Engineer: The site on Vibrio RsbS, the RsbT antagonist protein, sets greasy helical side chains beside exposed backbone and charged groups. How does a nanobody cover the former without stranding the latter away from water?

Target: MSNTPADMIKVVVHDMSRCLIVPIQEELSVDDAKRVQEVLLDKLGARHVKGVVIDFSGVDIVDSSLWNVFIKLVNMVKVMGSRAAITGLSPGIIASMIDSNMDIGGLTTKRNMEEALEYLRSH

Starting nanobody: EVQLVESGGGLVQPGRSLTLSCAASGFISEFNFLGWYRQAPGKQRELVAAIFNGLTDYADSVKGRFTISRDNAKNSIYLQMNSLRPEDTALYYCAAVLSSTGTIYWGQGTQVTVSS

Analyst: We can judge mutants against the baseline, the best design so far. The structures and binding effects are plausible, but computed rather than measured. Numbering is sequential along each chain.

Engineer: In the binder's CDR1, Asn32 grazes target Thr109. Would you expect Asn32 to Leu to help engagement?

Analyst: No, it is predicted to hinder it. No reliable pose emerges to show why.

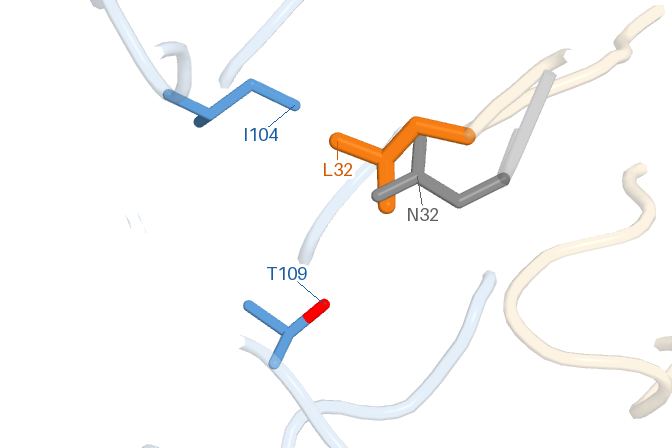
Asn32 to Leu near target Ile104 and Thr109, with the old side chain gray, the new orange and target residues blue. Throughout, dashed lines are the polar contacts of just the one model drawn; the text counts only contacts that most of the models share.

Engineer: Binder Ile28 makes no steady contact, and Thr56 brushes target Pro91. Does Ile28 to Leu with Thr56 to Ile lose affinity?

Analyst: No, predicted affinity is roughly preserved. Both positions remain peripheral, which probably explains it. The baseline stays.

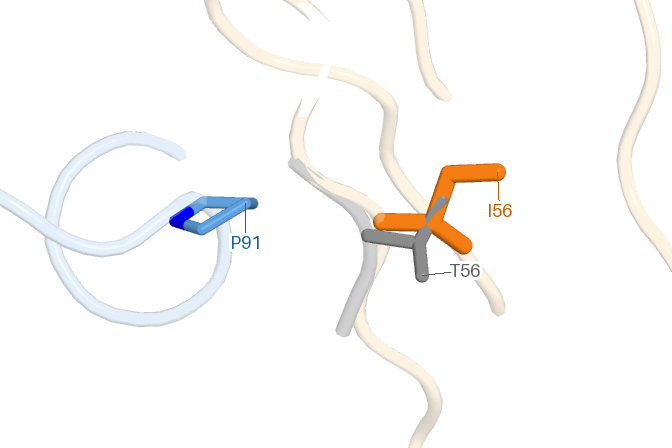
Thr56 to Ile beside target Pro91.

Engineer: CDR2's Asp57 lies against target Pro91 and Gly92, hydrogen-bonding to the glycine's backbone. Judge Asp57 to Asn: does binding drop?

Analyst: Yes, predicted binding drops sharply, with no dependable pose. A carboxylate probably accepts that backbone hydrogen bond better than a neutral amide does.

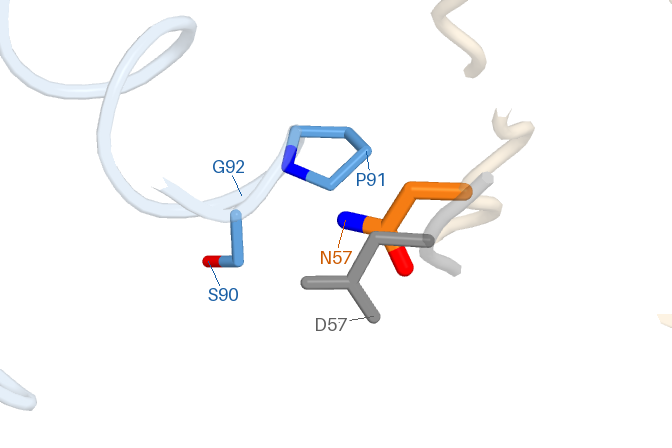
Asp57 to Asn with target Ser90, Pro91 and Gly92.

Engineer: CDR2's Phe52 covers target Leu89, Pro91, Ile94 and Thr109. Rate Phe52 to Ile as positive, negative or null for affinity.

Analyst: Strongly negative, by prediction. The mutant cannot be placed confidently; perhaps a side chain branching so near the backbone fits poorly here.

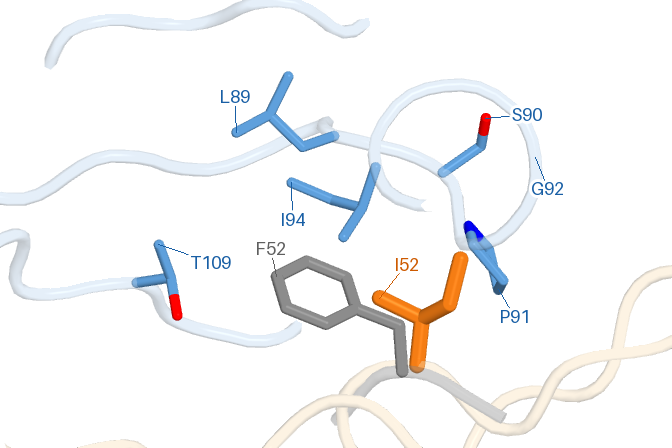
Phe52 to Ile, overlaid on the earlier pose, among target Leu89, Pro91, Ile94 and Thr109.

Engineer: Binder Asn53 hydrogen-bonds to target Thr109 and, through its backbone, to Arg111. Should Asn53 to Leu help?

Analyst: No, modelled engagement seems unaffected, so the baseline stands. Leucine keeps the backbone bond and rests against target Thr109 and Lys110, perhaps offsetting the lost polar bond.

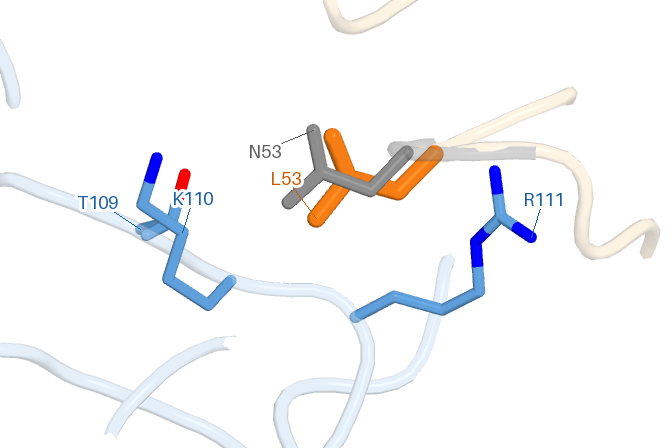
Asn53 to Leu with target Thr109, Lys110 and Arg111.

Engineer: Does changing that same Thr109 partner, Asn53, to Asp lose affinity?

Analyst: Yes, a loss is predicted, and the pose is uncertain. Partly burying a charge may cost more than the target's nearby Lys110 and Arg111 repay.

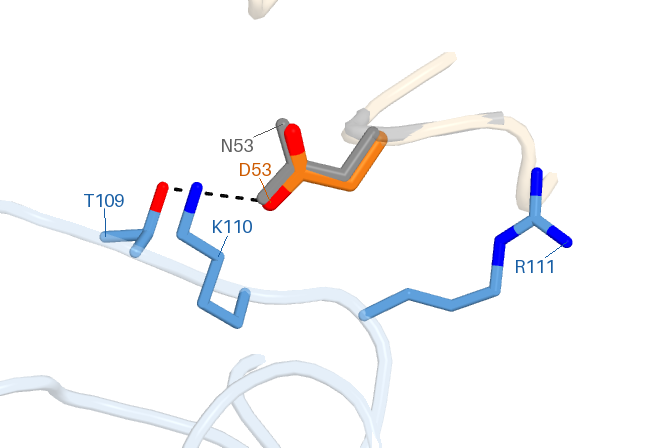
Asn53 to Asp with target Thr109, Lys110 and Arg111.

Engineer: In CDR3, Val97 touches target Ile98 and Ile104, while the binder's own Ile104 touches target Ile98. Judge Val97 to Thr with Ile104 to Thr: does binding drop?

Analyst: No, predicted binding climbs, and this becomes the baseline. Thr97 touches target Ile104, and Thr104 touches target Ile98. Threonine may suit a partly exposed edge, but the contacts don't explain the gain, and neither mutation can be credited alone.

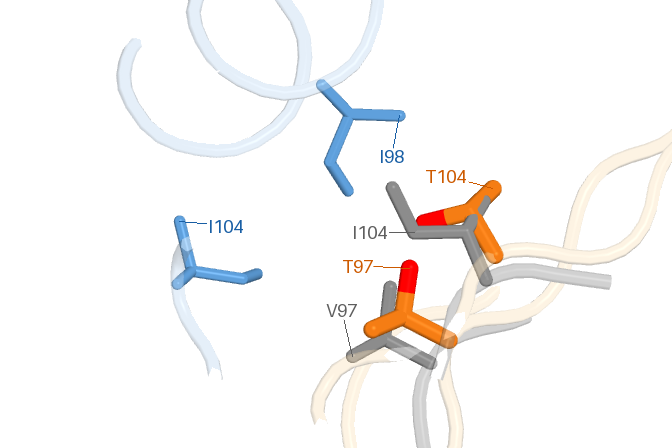
Binder Val97 to Thr and Ile104 to Thr against target Ile98 and Ile104.

Engineer: Binder Asn32 still skims target Thr109, and Tyr58 has no stable contact. How do you rate Asn32 to Leu with Tyr58 to Met?

Analyst: Negative for predicted affinity. Leu32 reaches target Ile104, Met58 finds no steady partner, and binder Tyr37 loses its packing against target Ala95. Either mutation could be responsible.

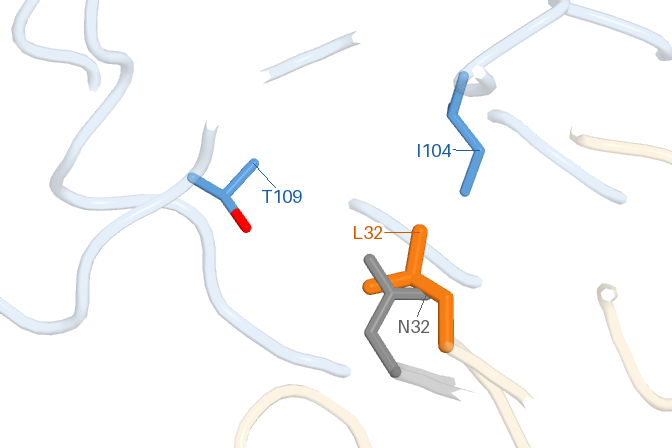
Asn32 to Leu near target Ile104 and Thr109.

Engineer: CDR3's Gly102 lightly meets target Ile104 and Gly105. Would you expect Gly102 to Thr to help?

Analyst: No, it is expected to hinder engagement badly, and no convincing pose appears. The loop may need glycine's small size or unusual backbone angles.

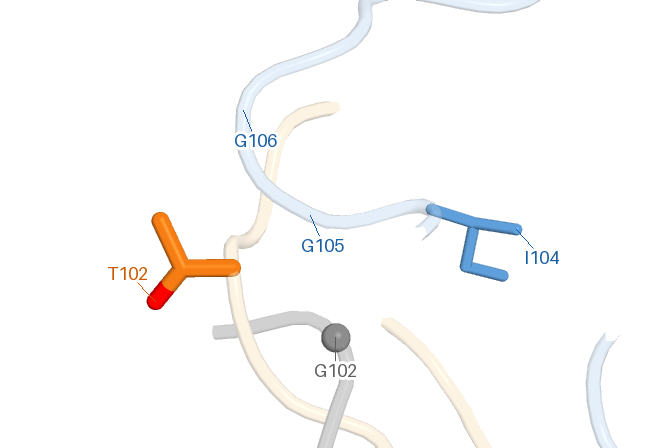
Gly102 to Thr beside target Ile104, Gly105 and Gly106.

Engineer: Binder Asn53 still bonds to target Thr109 and Arg111. With both threonines in place, does Asn53 to Leu lose affinity?

Analyst: No, computed affinity is about the same, and the baseline keeps asparagine. Leucine lies along target Thr109, Lys110 and Arg111, apparently trading hydrogen bonding for packing.

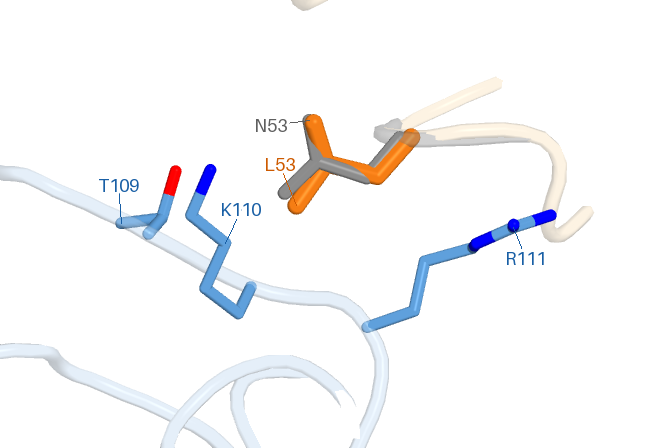
Asn53 to Leu alongside target Thr109, Lys110 and Arg111.

Engineer: Binder Asn32 grazes target Thr109, while Asp57 holds target Pro91 and the Gly92 backbone. Judge Asn32 to Leu with Asp57 to Val: does binding drop?

Analyst: Yes, steeply in the prediction, leaving no trustworthy pose. Valine's side chain cannot hydrogen-bond, which probably matters, though leucine may share the blame.

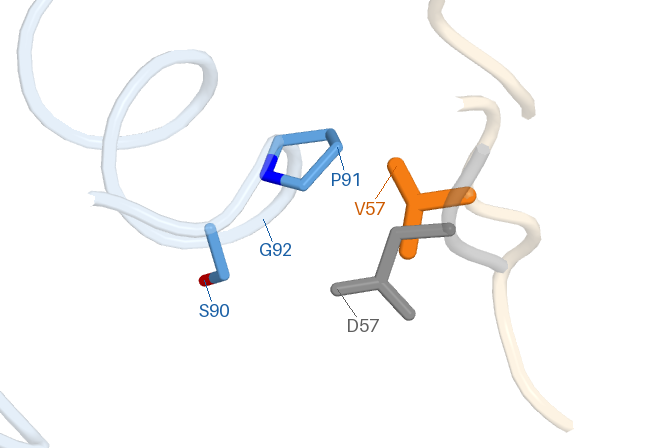
Asp57 to Val with target Ser90, Pro91 and Gly92.

Engineer: Binder Phe52 still spans target Leu89, Pro91, Ile94 and Thr109. Is Phe52 to Ser positive, negative or null?

Analyst: Positive for predicted affinity, giving a new baseline. Ser52 touches only Pro91, but binder Asp57 gains a hydrogen bond to target Ser90, and Asn53 meets target Lys110. In the framework, Tyr37 leaves target Ala95 and hydrogen-bonds to target Asp99, which loses its salt bridge with binder Arg45. A small residue may let the binder settle differently, as isoleucine perhaps cannot.

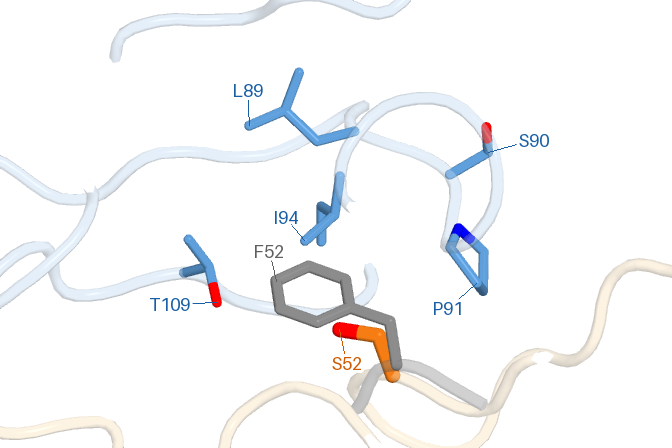
Phe52 to Ser among target Leu89, Ser90, Pro91, Ile94 and Thr109.

Engineer: Binder Asn32 now just brushes target Ile104. Would you expect Asn32 to Leu to help here?

Analyst: Yes, it is predicted to help, and it joins the baseline. Leu32 nestles against target Ile94, Ile104 and Thr109, although binder Tyr37 loses its packing against target Asp99. Phe52 also touches Ile94 and Thr109 in earlier designs, so removing its ring probably frees this hydrophobic patch for leucine.

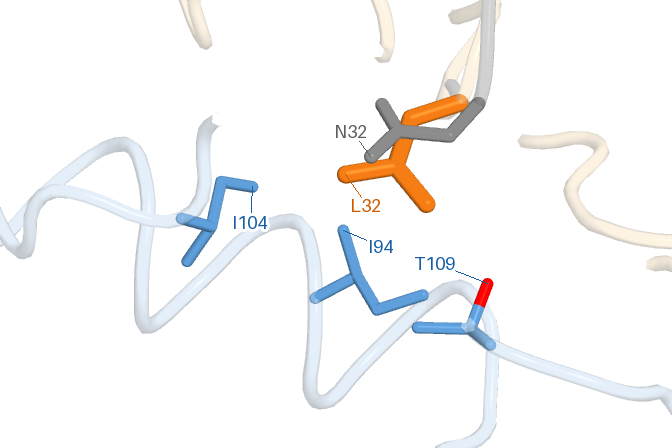
Asn32 to Leu against target Ile94, Ile104 and Thr109.

Engineer: Binder Ser52 touches target Pro91; Asn53 bonds to target Thr109 and contacts Lys110 and Arg111. Does Ser52 to Phe with Asn53 to Leu lose affinity?

Analyst: Yes, the predicted loss is large. The ring regains its old contacts, and Leu53 meets target Thr109 and Lys110, with a backbone bond to Arg111. However, binder Leu32 loses Thr109, and Asp57 loses its bond to target Ser90 and its packing against Gly92. That suggests crowding by the ring, but the pair doesn't isolate it.

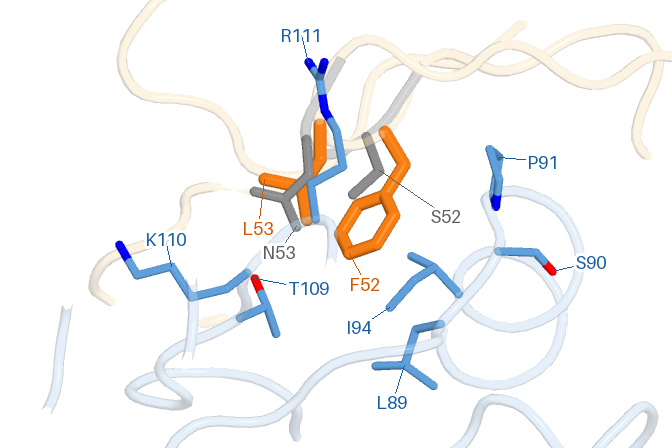
Ser52 to Phe and Asn53 to Leu amid target Leu89, Pro91, Ile94 and Thr109 through Arg111.

Engineer: Judge Asn53 to Leu alone, replacing that partner of target Thr109: does binding drop?

Analyst: Yes, computed binding drops greatly, with no settled pose. With Ser52 and Leu32 present, the binder may depend on a hydrogen bond that is dispensable in the earlier baselines.

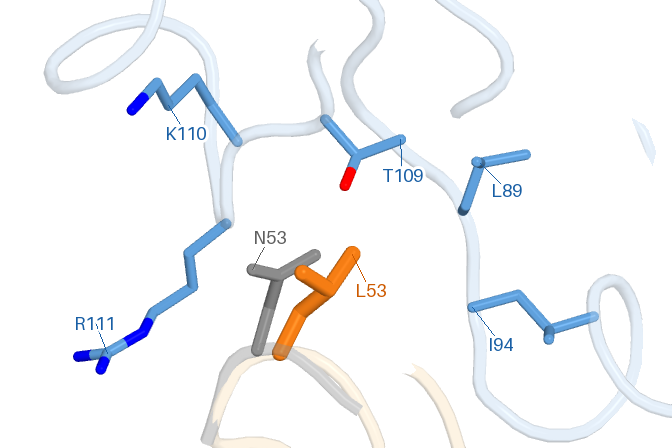
Asn53 to Leu with target Leu89, Ile94, Thr109, Lys110 and Arg111.

Engineer: Binder Asp57 bonds to target Ser90 and the Gly92 backbone and touches Pro91; Tyr58 still lacks a steady partner. Rate Asp57 to Val with Tyr58 to Met.

Analyst: Negative, the prediction says. Val57 keeps only Pro91, binder Ala50 loses that proline, and Met58 makes no lasting contact. The missing hydrogen bonds are the likelier cause, though methionine may contribute.

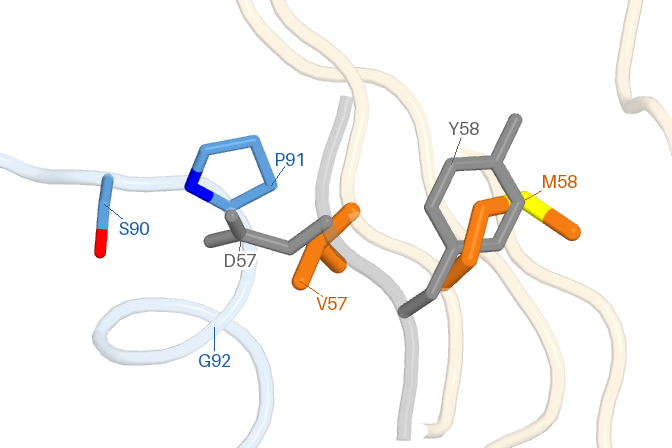
Asp57 to Val and Tyr58 to Met near target Ser90, Pro91 and Gly92.

Engineer: Which design comes out best?

Analyst: The one carrying Asn32 to Leu, Phe52 to Ser, Val97 to Thr and Ile104 to Thr. It is predicted to bind far better than the start, with moderate confidence in its interface.

Final nanobody: EVQLVESGGGLVQPGRSLTLSCAASGFISEFLFLGWYRQAPGKQRELVAAISNGLTDYADSVKGRFTISRDNAKNSIYLQMNSLRPEDTALYYCAATLSSTGTTYWGQGTQVTVSS

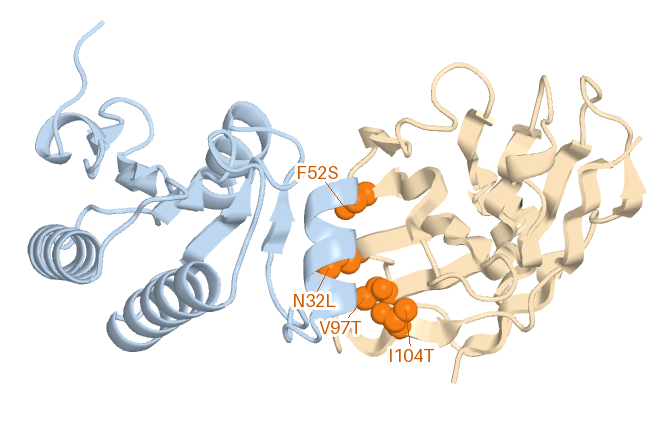
The final complex, with the target pale blue, the binder pale orange and the mutated side chains as orange spheres.

Engineer: So what does this target want from a binder?

Analyst: The predictions favor a hydrophobic center with polar anchors. Binder Leu32 and Phe33 cover target Ile94, Ala95, Ile98 and Ile104, while binder Ala50 and Leu55 meet target Pro91. Aspartate at binder position 57 anchors target Ser90 and Gly92, and asparagine at 53 anchors target Thr109. In CDR3, threonines at 97 and 104 are favored as a pair, and Ser99 and Ser100 bond backbone to backbone with target Gly106.

On the binder, the predictions argue against replacing Asp57, putting threonine at 102 or isoleucine at 52, and giving up Asn53 in this final arrangement. Above all, they favor leucine at 32 only alongside the small serine at 52, probably because two bulky residues compete for the same patch.